# Interface edits in a nanobody designed against a protein-tyrosine-phosphatase

Target, a protein-tyrosine-phosphatase from Betaproteobacteria: MEKGKELKVCVVCTGNICRSPTGEAVLNKKAKQRGLQTLFSSSSAGTHAYHVGEMADTRSISAAENRGYDMTSIRAQKISETDFENFDIFLAMDFEHLKTLNKIKPASSSAEVLLFLEFSQKFSRQGVPDPYYGATDGFTTVLDMIEEGADTFLDQMYPARASM

Starting nanobody, numbered sequentially: QVQLVESGGGLVQAGGSLRLSCAASGSVSSIFMSGWYRQAPGKERELVAAINLLINTTYYADSVKGRFTISRDNAKNTVYLQMNSLKPEDTAVYYCAAKVRRNLDTYWGQGTQVTVSS

Here is the predicted structure of the unmutated complex.
């Protein structure tokens, strides 16, 4: 495996309007801040087509904007079989998404499926909760978790120095 | 729980080659990073090579770049260190290490001696 190959990541939740587009925006900005824009990219998708073509939820957009993340160009899409050929890692927002991804991943795919919070010590063994039906502070809580997950994921995939 | 067993060490003349193996058993699906450390007498243990098993990215100490190659056999849950153009300075006990997901614990093998004679 050669060094410097671009890692392509797909963040997945149910509808691709709250959690996974936030994960996409946060990961891409944090990767850019780390100088990784030619080595890392992320996209997002949903397990269901309920919202295909829609913008992200305005509450998610607002919470993200307050912290400098731009989600306004992201449009909801449904995960497809070709995504398992095109992406190296799928990041499931919660355990239901993890279960679904493992079920639909073709046996021929070498893509890895992980929880978004896989490497978080602070939120160990947790999924990112769905904020859709909750109060406004649920969106800021979810964003906190997504920032932690993004940072810990990038730390493990791109350590500043080779270490174990 | 993860157990690591190294093999392939021994005595070799300078300029020669050795291949170290690290066979993993137990909860092997939880391993996301593997590597080799070495410790020469009177020196601190140092990282020699590592591989991120999720994305197959490799790292090498400057002292071994171009001479050593880390690789993996997924079917055997085994990580290899191919050591070419060996120098007396490469003499050390070589330790296999594996880092696991979720708690980031590191597991260590017992070590294998590599001795490079001049």
């Amino acid at each position: 495996m050669e060094k410097g190959k671009e890692l392509k990541v797909c963040v997945v939740c149910t509808g691709n309007i709250c959690r996974s587009p936030t994960g996409e925006a946060v990961l891409n900005k944090k990767a850019k801040q780390r100088g990784l824009q030619t080595l890392f990219s992320s996209s997002s998708a949903g397990t269901h087509a309920y919202h295909v073509g829609e913008m992200a939820d305005t509450r998610s957009i607002s919470a993200a904007e307050n912290r400098g993340y731009d989600m306004t160009s992201i449009r909801a899409q449904k995960i497809s079989e070709t995504d398992f050929e095109n992406f190296d890692i799928f990041l499931a927002m919660d355990f239901e998404h993890l279960k679904t991804l493992n079920k639909i991943k073709p046996a021929s795919s070498s893509a890895e499926v992980l929880l978004f919070l896989e490497f978080s010590q602070k939120f160990s063994r947790q999924g990112v909760p769905d904020p859709y039906y909750g109060a406004t502070d649920g969106f800021t809580t979810v964003l906190d978790m997504i920032e932690e997950g993004a940072d810990t994921f990038l730390d493990q995939m791109y350590p500043a120095r080779a270490s174990m | 729980q993860v157990q690591l067993v190294e093999s392939g060490g021994g005595l070799v003349q300078a300029g020669g080659s050795l291949r170290l193996s690290c066979a993993a058993s137990g909860s092997v699906s939880s391993i996301f990073m593997s590597g080799w450390y070495r410790q020469a007498p009177g020196k601190e243990r140092e990282l020699v090579a590592a591989i991120n098993l999720l994305i197959n990215t490799t790292y090498y100490a400057d002292s071994v770049k171009g001479r050593f190659t880390i690789s993996r056999d997924n079917a055997k849950n085994t990580v290899y260190l191919q050591m070419n153009s060996l120098k007396p300075e490469d003499t050390a006990v070589y330790y296999c290490a594996a880092k696991v997901r979720r708690n980031l614990d590191t597991y260590w093998g017992q070590g294998t001696q590599v001795t490079v004679s001049s």

All structures and effects described here are computational predictions rather than measurements.

## M33R/R102Y/L104G

In the starting binder, the first reference, CDR1 residue M33 grazes target Q156, while CDR3 residues R102 and L104 rest against target R125 and F119, respectively. The predicted result is probably a loss in affinity. No reliable binding pose emerges, and the edits are dropped. Removing leucine from an aromatic partner may contribute, although that edit is not isolated.

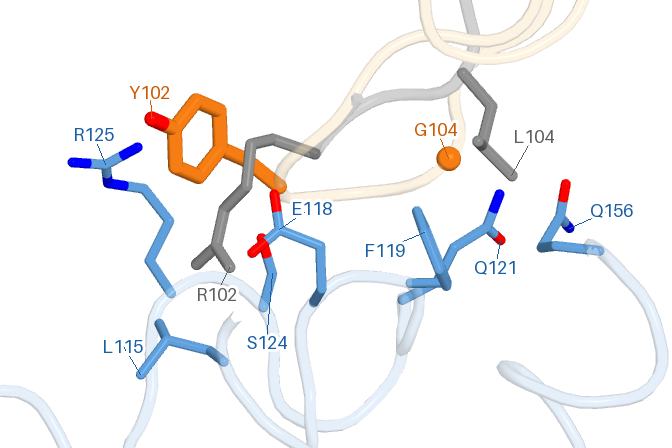
R102Y/L104G near target F119, R125 and Q156, with old side chains gray, new ones orange and target residues blue. In every panel, a dashed line is a polar contact in that particular model; the description keeps to bonds found in a majority of the models.

## M33I/Y59K

Binder M33 lightly touches target Q156, and Y59 in CDR2 brushes target P159. With these edits, modelled binding should weaken. The variant cannot be placed confidently, so neither edit can be singled out, and the reference stands.

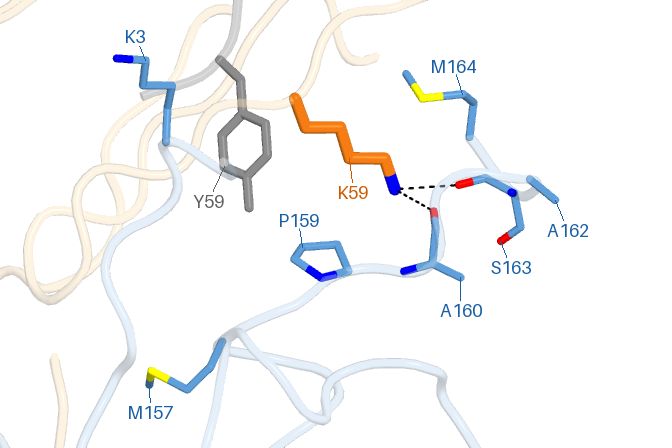
Y59K near target P159, A160 and S163.

## M33I

This variant changes only binder M33, at the edge of target Q156. According to the model, M33I likely diminishes binding. The pose is uncertain and the edit is not kept. Branched isoleucine may fit this background less well than flexible methionine, which could also account for the preceding result.

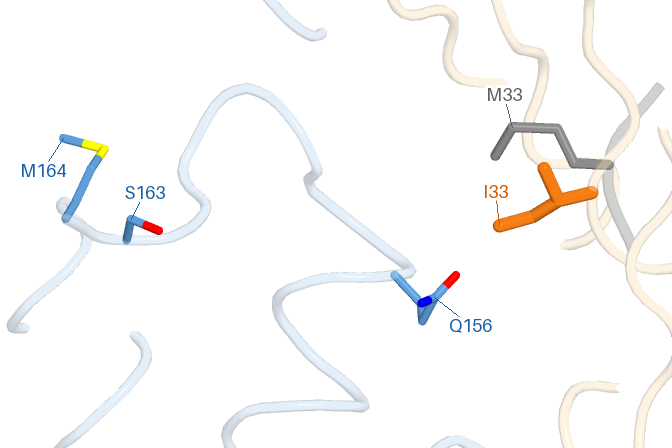
M33I near target Q156, S163 and M164.

## N56H/R102Y

Binder N56 in CDR2 has no consistent target partner, and R102 lies against target R125. The variant's predicted affinity seems about the same as that of the reference, which is retained. H56 also lacks a partner, while Y102 takes over the packing on R125, suggesting that this contact does not require arginine.

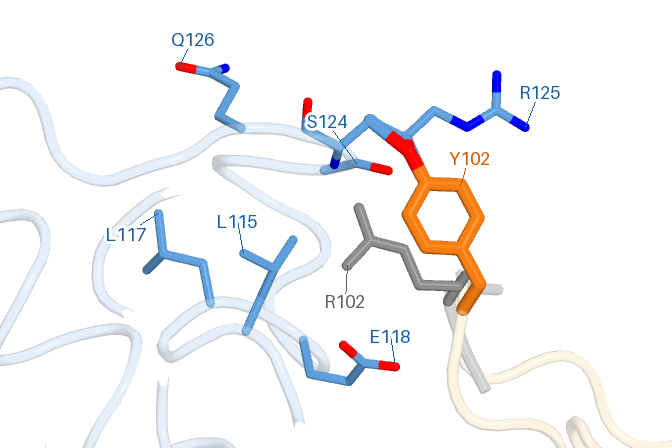
R102Y near target E118, S124 and R125.

## S34A/A98G

Neither binder S34 in CDR1 nor A98 in CDR3 steadily contacts the target. Relative to the reference, S34A/A98G strengthens the computed association, and both edits are carried forward. The new residues make no steady contact either, so contacts do not explain the gain. Smaller residues at the loop bases may let the loops settle differently.

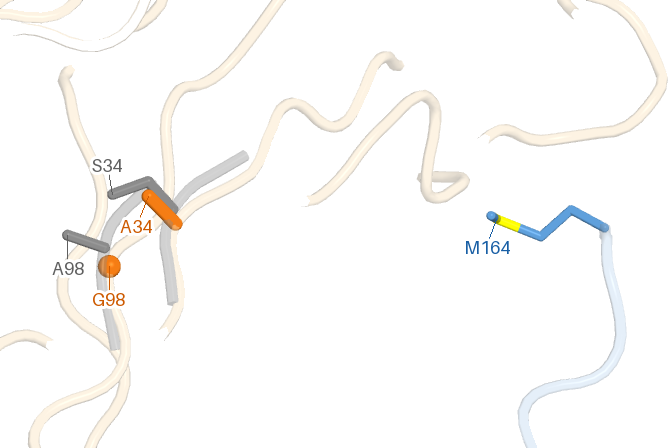
S34A/A98G with target M164.

## L54V/T57A

In the binder's CDR2, L54 packs against target strand residues E112 and L114, while T57 has no stable partner. Once these edits are applied, binding is expected to weaken greatly. No dependable pose results, and the variant is set aside. Valine may be too short to reach the strand, though a cost from T57A cannot be excluded.

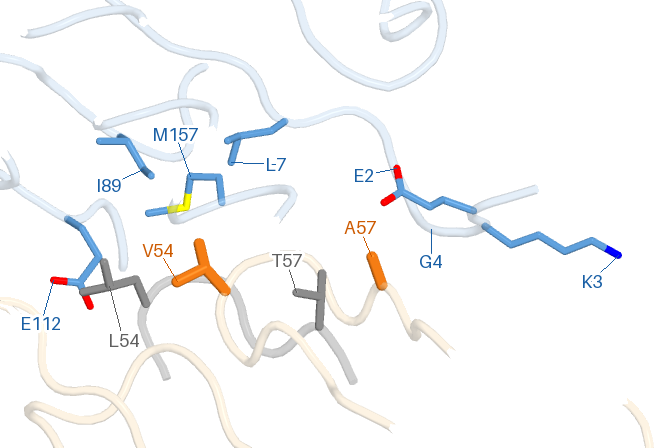
L54V/T57A near target L7, I89, E112 and M157.

## T57S/T58D

Binder T57 and T58, both in CDR2, lack persistent target contacts. The model indicates that the pair likely diminishes binding sharply, so the reference stays. The pose is unresolved, and no direct contact explains why. The added negative charge or the loss of two strand-favoring threonines might disturb CDR2.

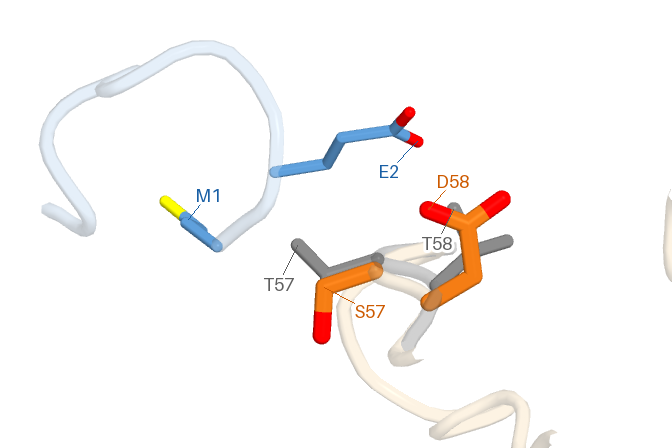
T57S/T58D near target M1 and E2.

## Y59K

In the current reference, binder Y59 rests on target M1. The variant's computed affinity appears far higher, and it becomes the reference. K59 hydrogen-bonds to the backbone of target A160 and S163, while binder L47 and A97 gain packing on target A162 and M164, respectively. Lysine's flexible reach and amino group plausibly let it gather backbone carbonyls and hold the target's C-terminal tail against the nanobody. Its earlier appearance, with M33I and without S34A/A98G, shows no such benefit, so context seems to matter.

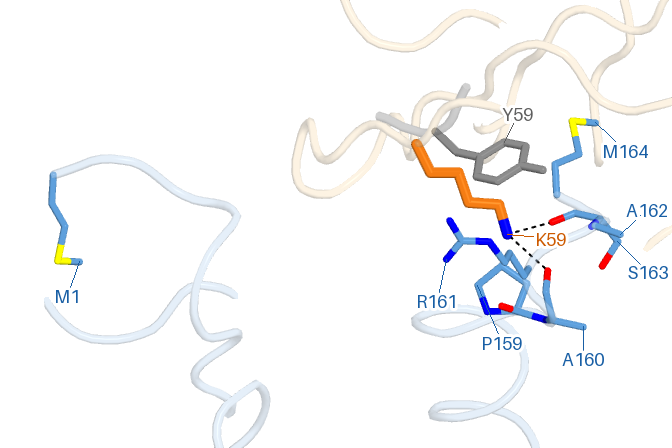
Y59K near target M1, A160, A162, S163 and M164.

## L104P

Binder L104 now sits against target helix residue Q156. Compared with the reference, L104P greatly weakens the predicted association and is discarded. No trustworthy pose remains. Proline shortens the side chain and restricts the backbone, either of which could pull CDR3 away from the helix.

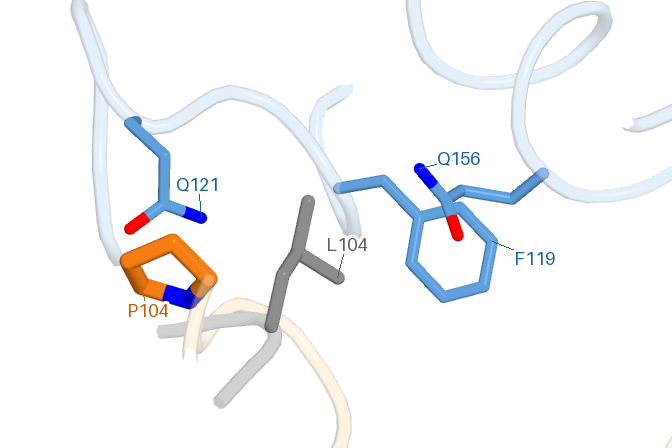
L104P overlaid on the reference pose, near target F119, Q121 and Q156.

## F32I/N103V

Binder F32 in CDR1 packs against target F119 and Q156, while N103 in CDR3 just reaches target Q121. The prediction points to a probable large loss in affinity. The complex is poorly defined, and neither edit is kept. Losing aromatic packing against F119 is a plausible cause, but N103V may share responsibility.

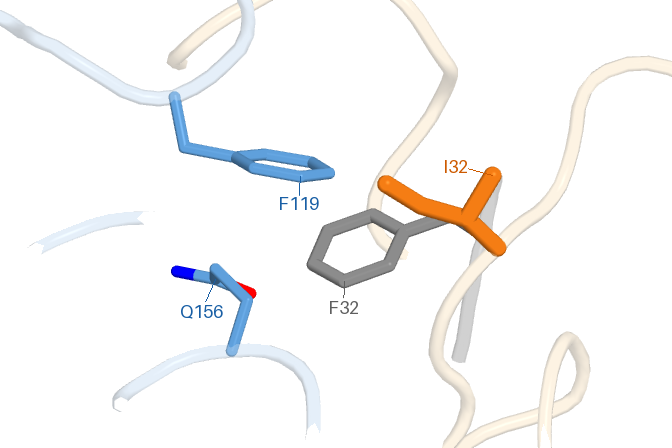
F32I near target F119 and Q156.

## R102V

Binder R102 makes a backbone hydrogen bond to target Q121 and lies near the similarly charged target R125. With R102V, modelled binding should persist essentially unchanged, and the reference is retained. V102 only skims R125. Relief of charge repulsion may offset the lost bond, or this position may simply contribute little.

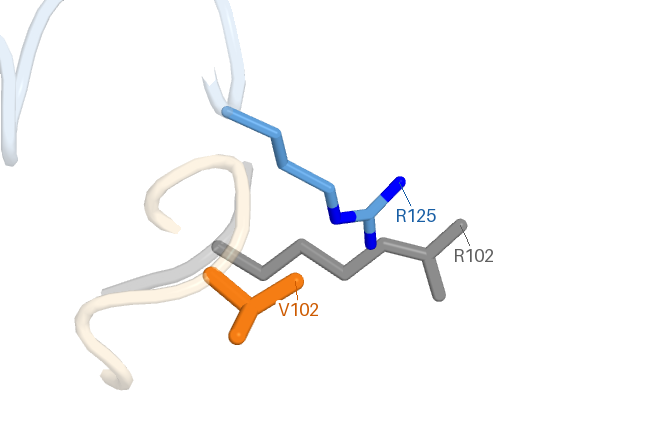
R102V beside target R125.

## L104R

This edit replaces the binder leucine that lies against target Q156. By the model's account, L104R likely reduces binding severely. The variant has no credible pose and is dropped. Arginine has ample length but is charged, which suggests that this site needs leucine's nonpolar shape.

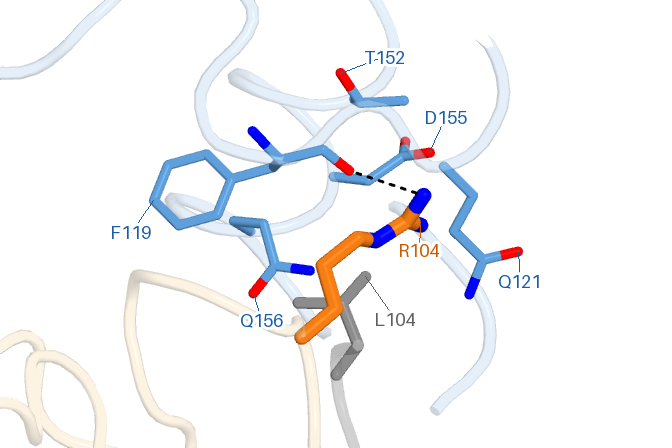
L104R near target F119, D155 and Q156.

## N103S/L104N

Binder N103 marginally contacts target Q121, and L104 leans on target Q156. Predicted affinity seems far lower than that of the reference, which stands. The new contacts cannot be assigned reliably. Asparagine is close to leucine in size but polar, so the result fits a need for hydrophobic packing at position 104, although N103S is not tested separately.

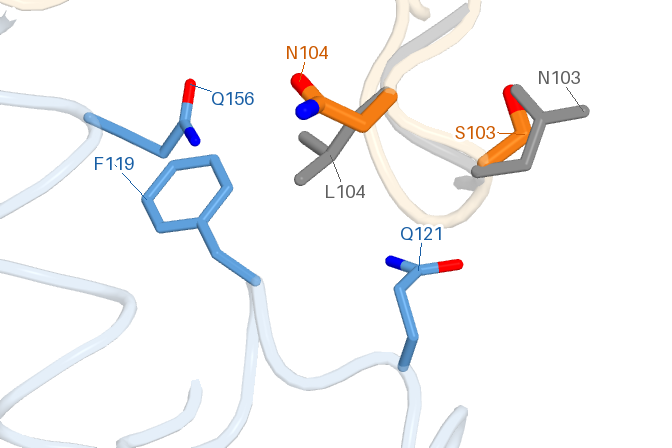
N103S/L104N overlaid on the reference pose, near target F119, Q121 and Q156.

## L54T/G98S/R101I

Binder L54 contacts target E112 and L114, and G98 grazes target M164. Binder R101 in CDR3 packs against target E118 and F119 and forms a salt bridge with E118. Relative to the reference, the edits greatly weaken the computed association and are not adopted. No clear pose is found. Isoleucine cannot keep the salt bridge and threonine offers less nonpolar surface than leucine, but any of the three edits could contribute.

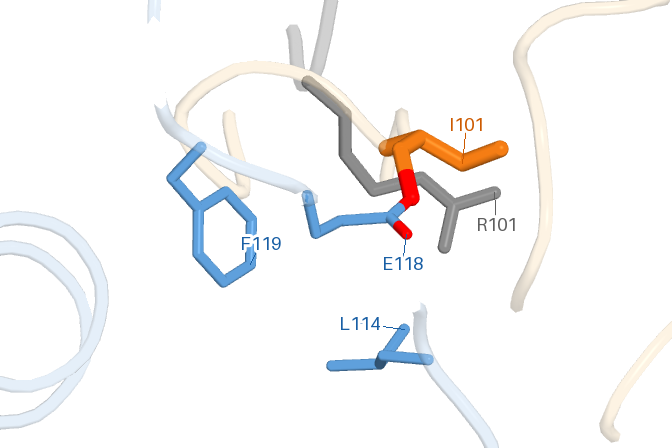
R101I near target L114, E118 and F119.

## K59Y/R102Y/L104P

Binder K59 bonds to the backbone of target A160 and S163, R102 has its backbone bond to target Q121, and L104 meets target Q156. The expected result is probably a large loss in affinity. Placement is uncertain, and the reference holds. The variant reverses the favorable Y59K and repeats the unfavorable L104P, either of which might suffice.

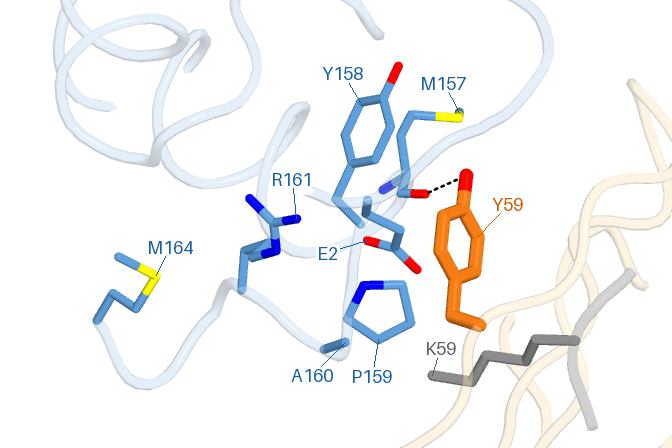
K59Y near target P159, A160 and R161.

## M33I/T57R/R102V

Binder M33 now packs against target M164, T57 has no regular partner, and R102 bonds through its backbone to target Q121, close to R125. When these edits are applied, modelled binding should strengthen greatly, and the variant becomes the reference.

R57 hydrogen-bonds to the backbone of target M157 and lies against Y158. I33 keeps the contact with target M164, and V102 only brushes target Q121 and S124. Binder K59 adds a bond to the backbone of target R161, while binder K99 and R101 lose packing on target M164 and E118, respectively.

T57R is a plausible main contributor, since arginine can span a gap that threonine cannot, but no variant isolates it. M33I, unfavorable in the starting design, may be tolerated now that M164 offers a nonpolar partner.

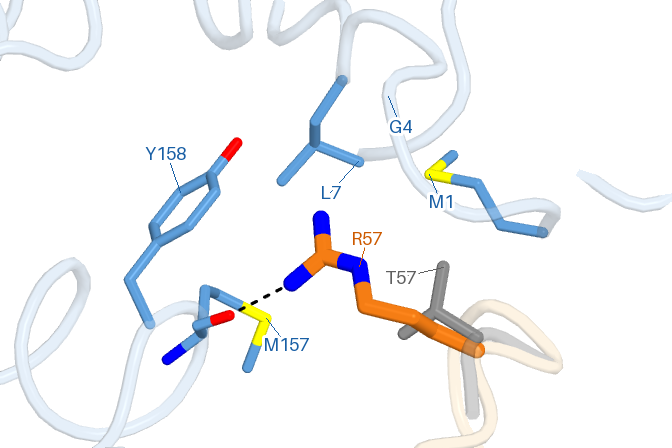
T57R near target M157 and Y158.

## F32L/N103Y

Binder F32 rests against target F119 and Q156, and N103 lightly touches target Q121. The model suggests that this pair likely diminishes binding greatly. It yields no reliable pose and is not kept. As with F32I, an aliphatic side chain may be a poor substitute for the flat ring, though both variants also alter N103.

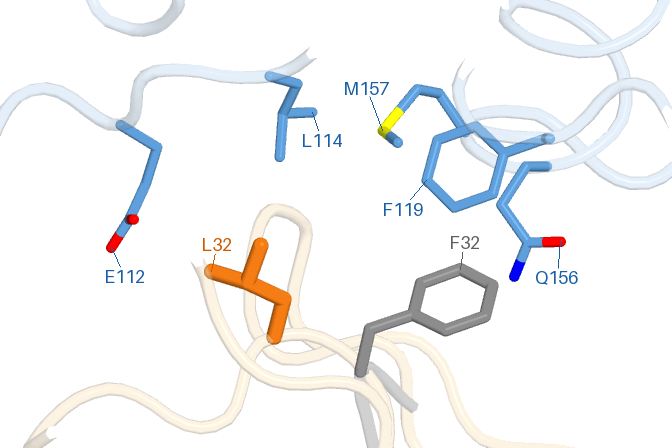
F32L near target L114, F119 and Q156.

## M33I/S34A/T57R/Y59K/A98G/R102V

These accumulated edits give the best design overall, predicted to bind far more strongly than the starting nanobody.

Final sequence: QVQLVESGGGLVQAGGSLRLSCAASGSVSSIFIAGWYRQAPGKERELVAAINLLINRTKYADSVKGRFTISRDNAKNTVYLQMNSLKPEDTAVYYCAGKVRVNLDTYWGQGTQVTVSS

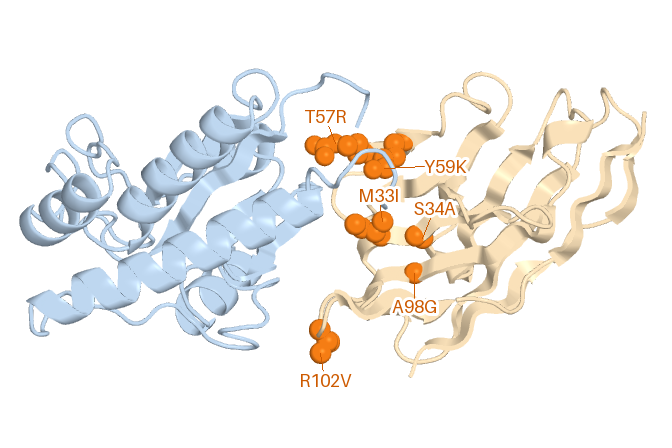
The whole final complex, with the target pale blue, the binder pale orange and side chains that differ from the start as orange spheres.

The predictions favor a binder that combines nonpolar packing on the target's folded body with a hold on its tail. On the body, binder F32 and L104 cover target F119 and Q156, L54 meets target E112 and L114, and I55 meets target L7 and I89. Binder R101 adds a salt bridge to target E118. Support for leucine at 104 comes from single edits, whereas F32, L54 and R101 change only in combinations and I55 is never varied.

Toward the tail, the predictions favor long, positively charged hydrogen-bond donors at binder positions 57 and 59, which reach the target backbone. Binder I33, Y37, A50 and A97 surround target M164, with Y37 also bonding to its backbone. Binder L47 supports target A162 and S163, D62 pairs with target R161, and K99 hydrogen-bonds to target Q156. Small residues at binder positions 34 and 98 are favored as a pair, and position 102 tolerates arginine, tyrosine or valine.

The predictions argue against proline or polar side chains at binder position 104 and, less conclusively, against removing the ring at 32, shortening L54, placing an acid at 58 or losing the positive charge at 101.